User: The target is a bacterial cobaltochelatase: MPFTIISPTPGPTTKELILELILTHPEGITVKSLSDRLNRPVSMINYCLKDLKNSNFIQAKLNPDHKQLIYYPVSSFTGIQYHSSIPLGK

The starting antibody Fv, numbered sequentially along each chain, is: VH: EVQLVQSGAEVKKPGASVKVSCKASGYTYTMLFMHWVRQAPGQGLEWIGGIVRNSDVTFYRRKFQGRVTMTADTSTSTVYMELSSLRSEDTAVYYCARFDLDPSSLDYWGQGTLVTVSS VL: DVQVTQSPSSLSASVGDRVTITCRSSESVLGGYGKNYLSWYLHKPGKAPQLLIYEASNRASGVPDRFSGSGSGTDFTLTISSLQPEDFATYYCQQRQKGSLTFGQGTKVEIK

Modelled complex:
Amino acid sequence: MPFTIISPTPGPTTKELILELILTHPEGITVKSLSDRLNRPVSMINYCLKDLKNSNFIQAKLNPDHKQLIYYPVSSFTGIQYHSSIPLGK
Amino acid sequence: EVQLVQSGAEVKKPGASVKVSCKASGYTYTMLFMHWVRQAPGQGLEWIGGIVRNSDVTFYRRKFQGRVTMTADTSTSTVYMELSSLRSEDTAVYYCARFDLDPSSLDYWGQGTLVTVSS
Amino acid sequence: DVQVTQSPSSLSASVGDRVTITCRSSESVLGGYGKNYLSWYLHKPGKAPQLLIYEASNRASGVPDRFSGSGSGTDFTLTISSLQPEDFATYYCQQRQKGSLTFGQGTKVEIK
């Protein structure tokens, strides 16, 4: 049964925050890191990640060293130009 | 209700740059992606690129890479698109448009900004 | 890059006619949950484009029932069941493949 929750301070949804974090972390990000950074339960993070993946915004790759999923932007963001103030090699 | 208000028409010479603004008014928290689309005279709609408004993340159509820069000022709820090294074929109406994750479409559009490039 | 082709490029029609516009994408736009990320827009000179159909077949808010969308994968159709005077415009399909957008070249619907 869907609920409408009226936030007293309008702002980005958890799904929007997750996508923003993934788009700004081309090196990849884990569910634990997303949960910790956003102070949201893993179950909510996983729900949002499933929706974003099924909507073709993000992809998951298995990290063979740690047997954990790492989330990245989808490959069609190839040609995405990240404006970086950080020199190469940092 | 969301309104996107763009800066006024511009006349530029070839080789110059133009910077078009797009200010969101009427509060919205779904402005994660702002896209830019243009229409040259007698032509169809052409996607230029987009920006994640709260970060430096931009994504440009390959055709425009190297000539377009998009920036955001979250304190004023304004995004900017700058196109450099203007040519006569850059004459177009430039639109900003909000991309909403649900329904995965451009649901609100600015009024358009005419940029004319002529000698 | 994904190529998106509309047919026809233009057509002439009378009020009351049934109009059909096709859109073909070079790559499938089918995502998860069985959703096709294809939208249709109406564009009149001097005005901003207006969203008509999203996810191939869903009408946007306030769009009359005479507009319908269908199709899946690579082939899509916009149908206007009974053309009205306000429907003379240029129509664009637009696919979203991941983060990138591509518009068809447009279909101009003119009064006969």

Expert: All structures and binding effects described here are computed, not measured.

User: The first step pairs VH L32R with VL R96S. The leucine rests on target E16 and L19, while the arginine hydrogen-bonds to the target's S55 backbone and lies against its F57. Is binding preserved, improved or reduced?

Expert: Greatly reduced, in the prediction. No reliable pose emerges, so contacts cannot show which mutation is responsible.

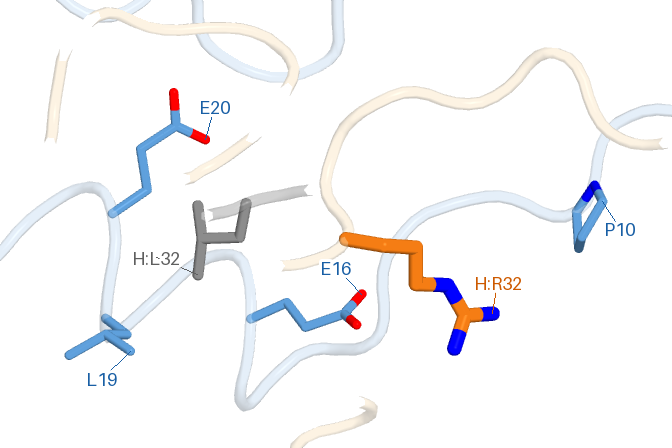
VH L32R, old side chain gray and new orange, with target P10, E16, L19 and E20 in blue. The close-ups each come from a single predicted structure, whose polar contacts are dashed; the text follows the consensus of the predictions, so the two can differ.

User: VH T58 grazes target Q81, and VL K98 meets target V74 and S76. Would VH T58S with VL K98L compromise the hold?

Expert: Unlikely; the predicted hold stays about the same, and the start remains the incumbent. The serine stays peripheral and the leucine meets target N56, V74 and F77, perhaps an even trade.

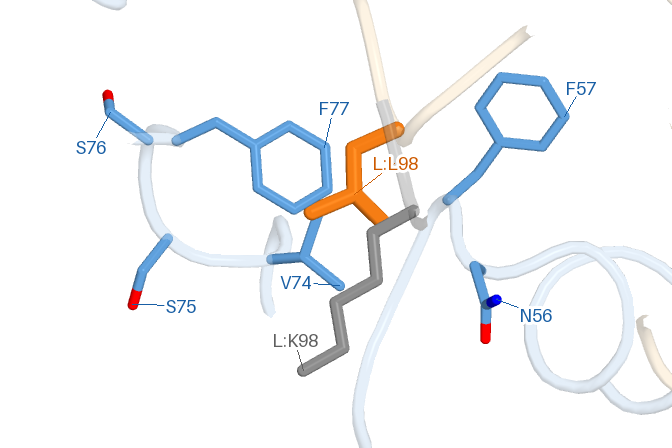
VL K98L beside target N56, V74, S76 and F77.

User: VH S104 brushes target F57, and VL G32 shares a backbone hydrogen bond with target N54. Is VH S104I with VL G32H harmful or helpful?

Expert: Harmful, the predictions suggest. The isoleucine reaches F57, but the histidine leans on N54 without the backbone bond, which may outweigh that gain.

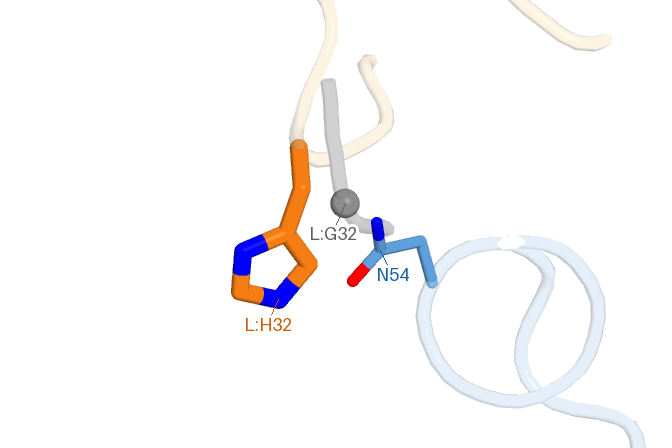
VL G32H beside target N54.

User: VH Y29 covers target P10, G11 and P12, and VL Y33 hydrogen-bonds to target N54. True or false: with VH Y29R and VL Y33R, binding falls below the incumbent's.

Expert: False; it is predicted to bind about as well. VH R29 only skims the target loop, while VL R33 forms a possibly compensating salt bridge with target D51. Neither is kept.

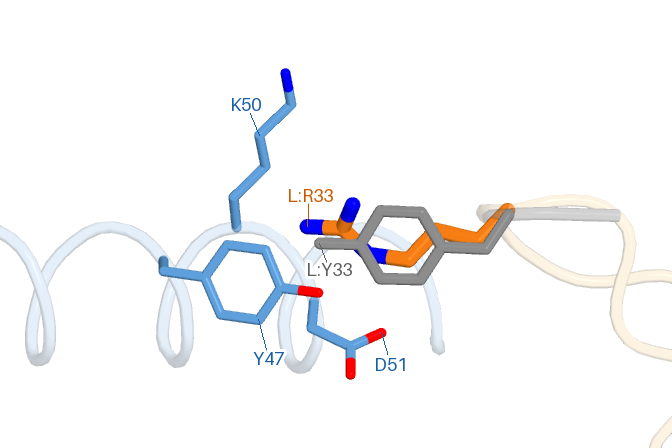
VL Y33R near target Y47, K50 and D51, with the old binder laid onto the new pose.

User: Would VL Y33N with VL R96Y help or hurt? The old residues bond to target N54 and S55, respectively.

Expert: Hurt, and badly, by prediction. Without a credible pose, the cause is uncertain, though both steps replacing VL R96 fare poorly.

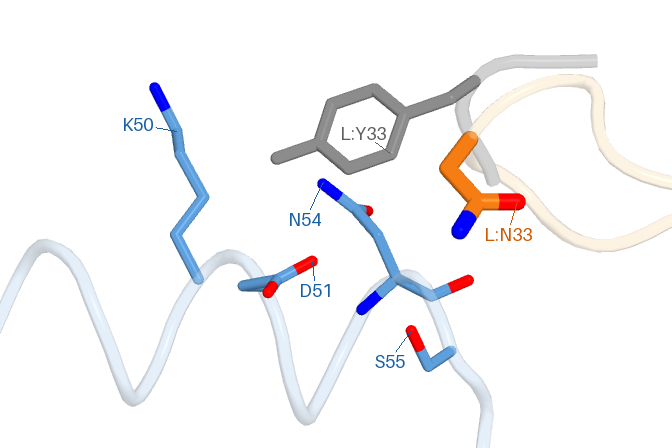
VL Y33N laid onto the earlier pose, near target D51, N54 and S55.

User: VH L32 sits on target E16 and L19, and VH N54 grazes target E20. Is binding preserved, improved or reduced following VH L32R and VH N54D?

Expert: Predicted binding is sharply reduced, with no dependable pose. Despite the nearby glutamates, arginine may be a poor substitute for leucine's compact nonpolar surface.

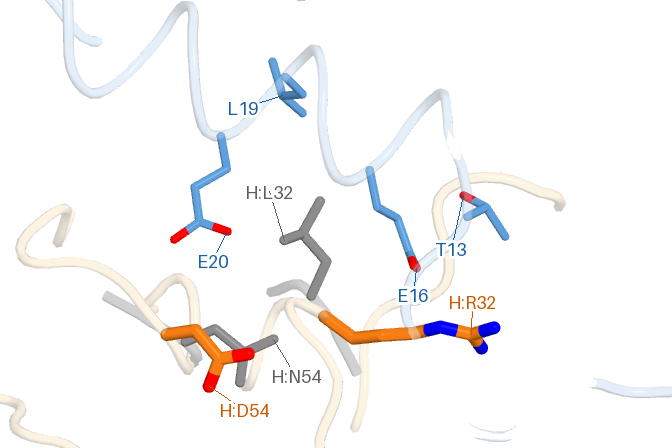
VH L32R and VH N54D near target E16, L19 and E20.

User: VL Y33 bonds to target N54, and VL Q97 brushes target S76. Would VL Y33N with VL Q97H compromise the hold?

Expert: Unlikely; the hold is predicted to tighten, making this the incumbent. The asparagine rests against N54 and the histidine still only brushes S76, so contacts do not explain the gain. The earlier collapse involving VL Y33N now points toward VL R96Y.

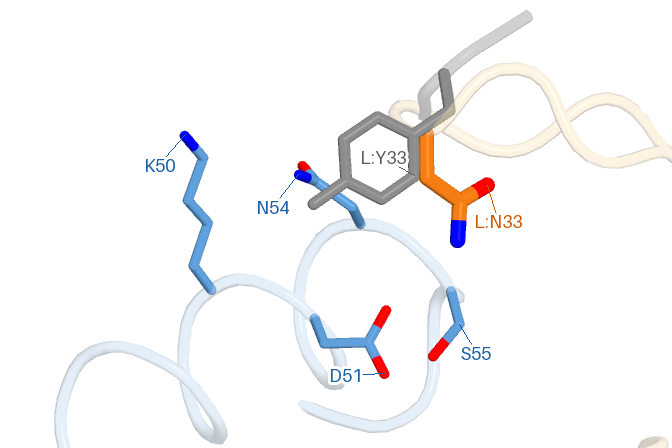
VL Y33N beside target D51, N54 and S55.

User: VH V57 now touches target T24 and I80, and VL G32 bonds to target N54. Is VH V57I with VL G32S harmful or helpful?

Expert: Harmful, as modelled. The serine keeps the backbone bond, but the isoleucine moves to target L23 and VH F59 loses target I80. Extra bulk at either site may disturb the fit.

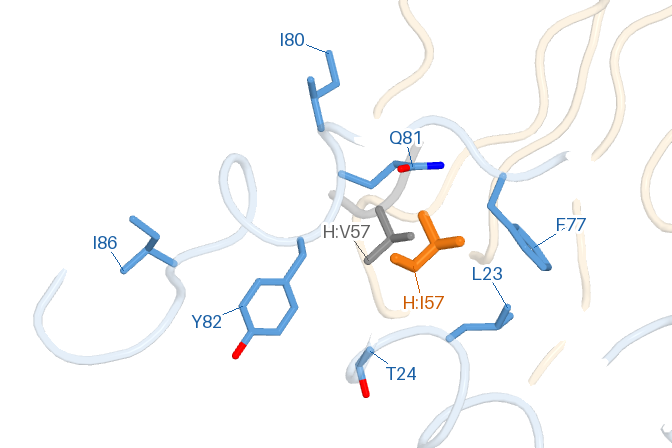
VH V57I among target L23, T24, I80 and Y82.

User: VH M31 has no lasting target contact, unlike VL G32 with its bond to target N54. True or false: VH M31D with VL G32T weakens binding.

Expert: True, it is predicted to bind less well. The threonine adds a hydrogen bond to N54, yet VH F59 again loses target I80. CDR-L1 may need glycine's flexibility, although no replacement comes alone.

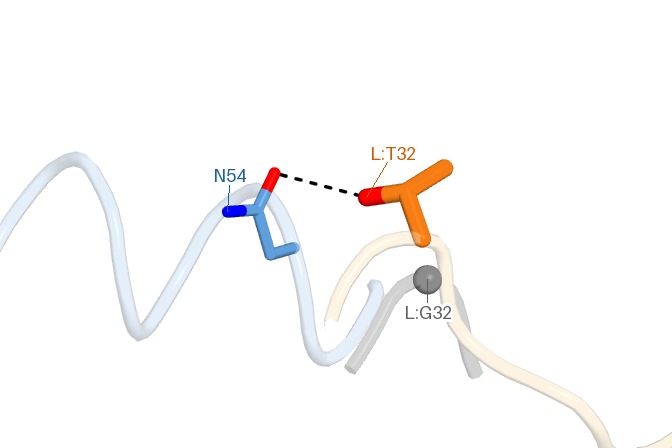
VL G32T beside target N54.

User: VL L30 makes no stable contact, while VL R96 holds target S55 and F57. Would VL L30V with VL R96K help or hurt?

Expert: Hurt, according to the predictions. Lysine keeps both contacts, leaving the loss unexplained. Arginine's flat guanidinium may suit F57 better, or the valine may alter CDR-L1.

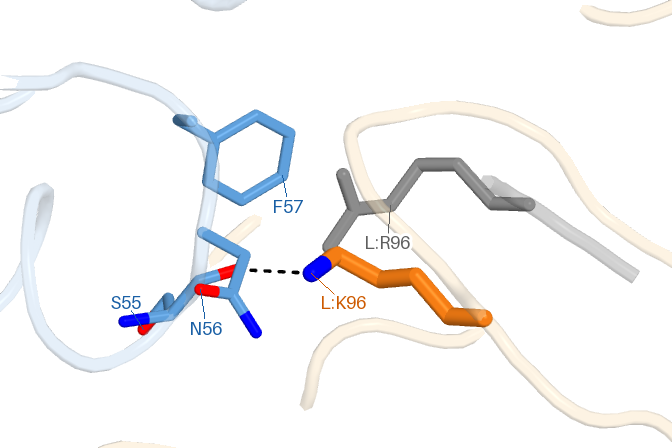
VL R96K beside target S55, N56 and F57.

User: VH N54 skims target E20, and VH D56 skims target Q81, S85 and I86. Is binding preserved, improved or reduced following VH N54Q and VH D56G?

Expert: Preserved, as computed, so the incumbent stands. Both positions stay marginal, perhaps explaining the tie, although VH S55 gains a backbone hydrogen bond to target E20.

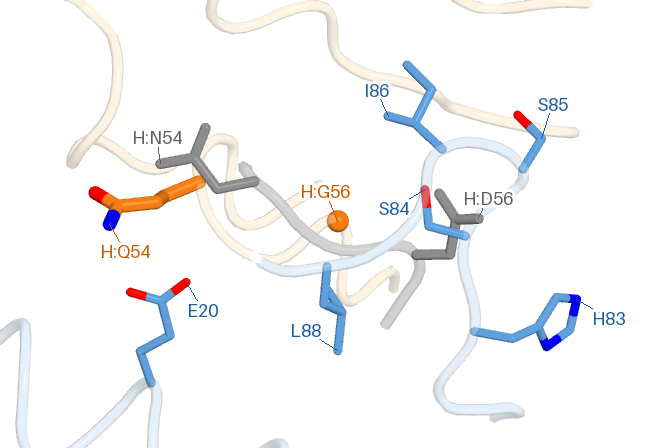
VH D56G and VH N54Q near target E20, S85, I86 and L88.

User: VH L32 rests on target E16, and VL G31 grazes target N54. Would VH L32D with VL G31R compromise the hold?

Expert: Yes, severely, with no convincing pose predicted. Aspartate could repel E16, but variants with either charge here fare badly, suggesting that lost nonpolar packing matters. The new arginine may also contribute.

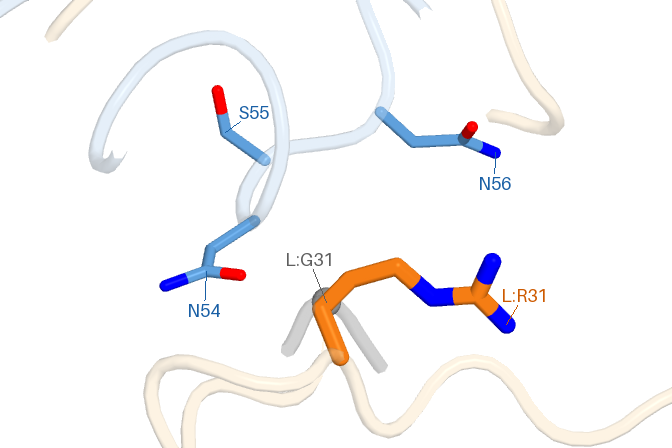
VL G31R near target N54, S55 and N56.

User: VH D56 lightly touches target Q81, S85 and I86, and VL G99 scarcely reaches target S76 and F77. Is VH D56Q with VL G99L harmful or helpful?

Expert: Helpful, by prediction, and both join the incumbent. The glutamine settles on I86, the leucine meets target L23, F57 and Y82, and VH S55 bonds to target E20. Filling that hydrophobic patch plausibly helps, though the credit cannot be divided.

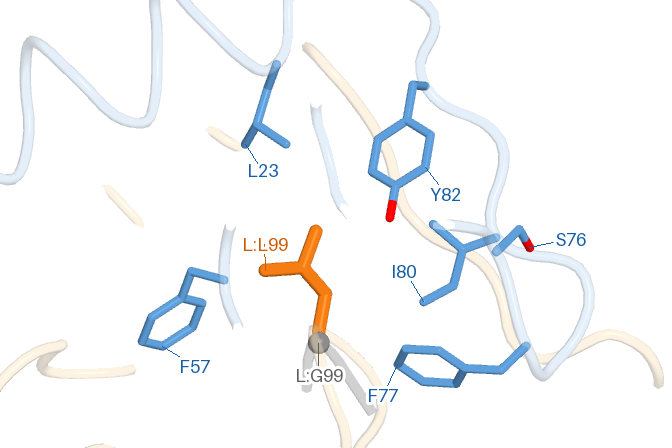
VL G99L among target L23, F57, F77 and Y82.

User: VH L101 nestles against target K15, E16, L19 and F57, and VL S100 brushes target I80. True or false: with VH L101D and VL S100Y, binding no longer matches the incumbent's.

Expert: True, weaker binding is expected. The tyrosine remains peripheral. The aspartate forms a salt bridge with K15 but gives up leucine's other contacts and approaches negatively charged target D51, probably a poor exchange.

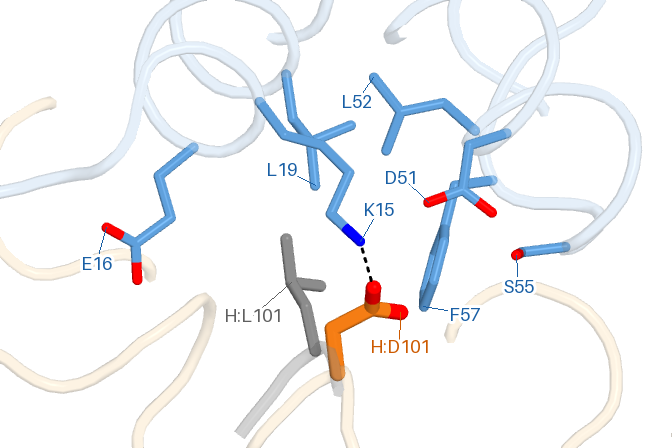
VH L101D among target K15, L19, D51 and F57.

User: VH P103 has no persistent contact, and VL K98 lies on target V74 and F77. Would VH P103R with VL K98P help or hurt?

Expert: Help, the predictions say, and both are carried forward. The arginine finds no steady partner, while the proline covers target F57, V74, S76 and F77. Its ring may add nonpolar contact and stiffen CDR-L3, though its effect is not isolated.

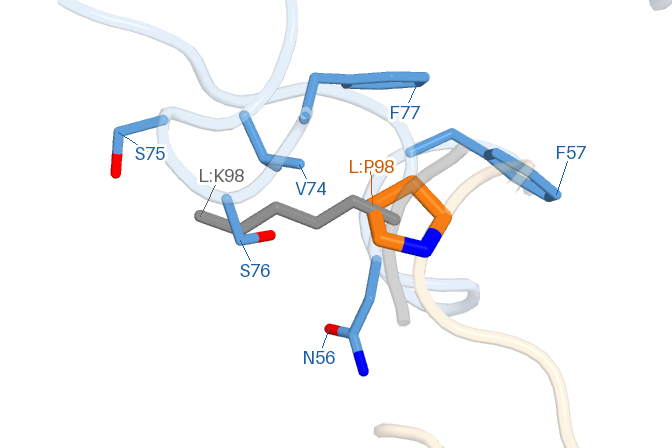
VL K98P beside target F57, V74, S76 and F77.

User: VH Y29 lies on target P10 and G11, and VH L101 on target K15, E16, L19 and F57. Is binding preserved, improved or reduced following VH Y29W and VH L101Y?

Expert: Much reduced, as modelled. The tryptophan makes only glancing contact, and the new tyrosine bonds to target D51 but leaves L19. The pose shifts and VH T58 loses its backbone bond to target Q81, suggesting that the larger rings fit poorly.

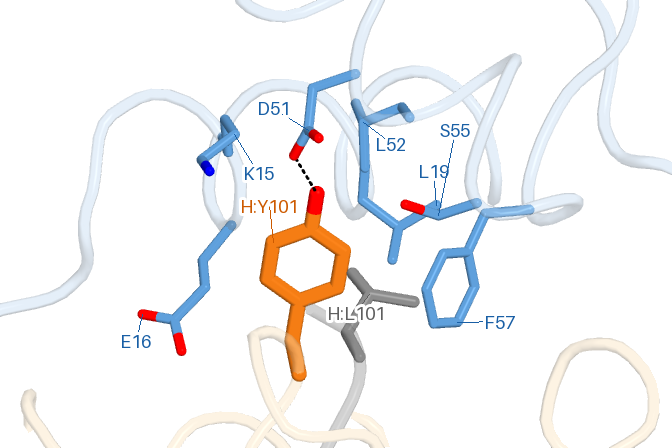
VH L101Y among target K15, L19, D51, L52 and F57.

User: VH Y29 touches target P10 and G11, and VL R96 holds target S55 and F57. Would VH Y29F with VL R96F compromise the hold?

Expert: Yes, a large loss is predicted. VH F29 hardly reaches the target, and VL F96 keeps F57 but cannot hydrogen-bond to S55. That fits a need for arginine's bond and shape together.

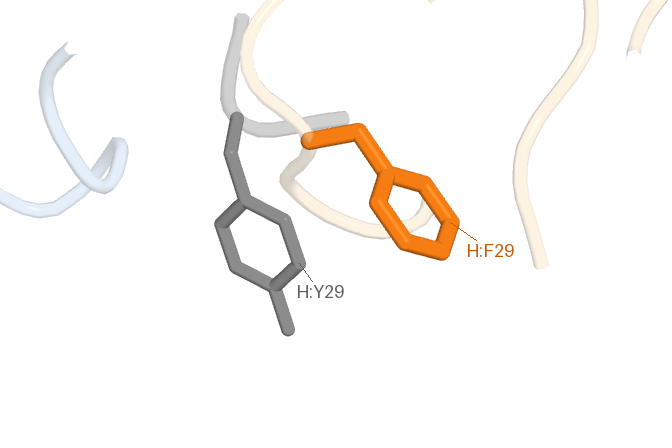
VH Y29F, with the old binder laid onto the new pose and no target residue close enough to draw.

User: Which design is best overall?

Expert: The one carrying VH D56Q and P103R with VL Y33N, Q97H, K98P and G99L: VH: EVQLVQSGAEVKKPGASVKVSCKASGYTYTMLFMHWVRQAPGQGLEWIGGIVRNSQVTFYRRKFQGRVTMTADTSTSTVYMELSSLRSEDTAVYYCARFDLDRSSLDYWGQGTLVTVSS VL: DVQVTQSPSSLSASVGDRVTITCRSSESVLGGNGKNYLSWYLHKPGKAPQLLIYEASNRASGVPDRFSGSGSGTDFTLTISSLQPEDFATYYCQQRHPLSLTFGQGTKVEIK

It is predicted to bind far better than the start, with moderate confidence in the modelled interface.

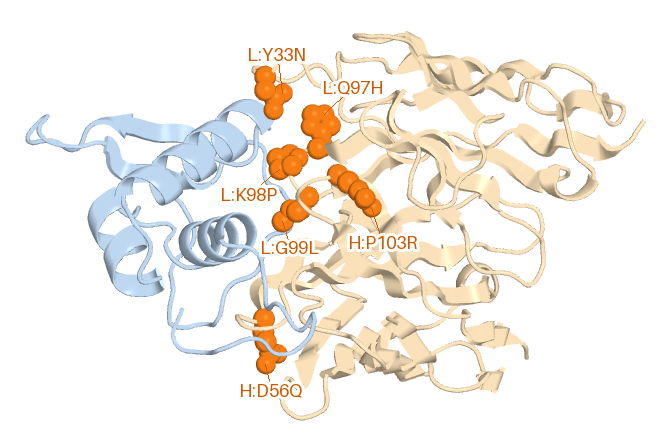
The final complex, target pale blue and binder pale orange, with side chains that differ from the start as orange spheres.

User: What does this target want from a binder?

Expert: The predictions favor leucines at VH 32 and 101 against the target helix spanning K15 to E20, with VH D102 pairing with target K15. They favor glycine at VL 32 and arginine at VL 96, bonding to the backbones of target N54 and S55, and nonpolar VL P98 and L99 over target F57 and F77. VH T58 and Y60 add backbone bonds to target Q81 and G79.

Because the mutations come in pairs, single-position lessons are inferences. Still, the predictions argue against charge at VH 32, aspartate or a bulky ring at VH 101, adding a side chain at VL 32, and replacing VL R96, even with lysine.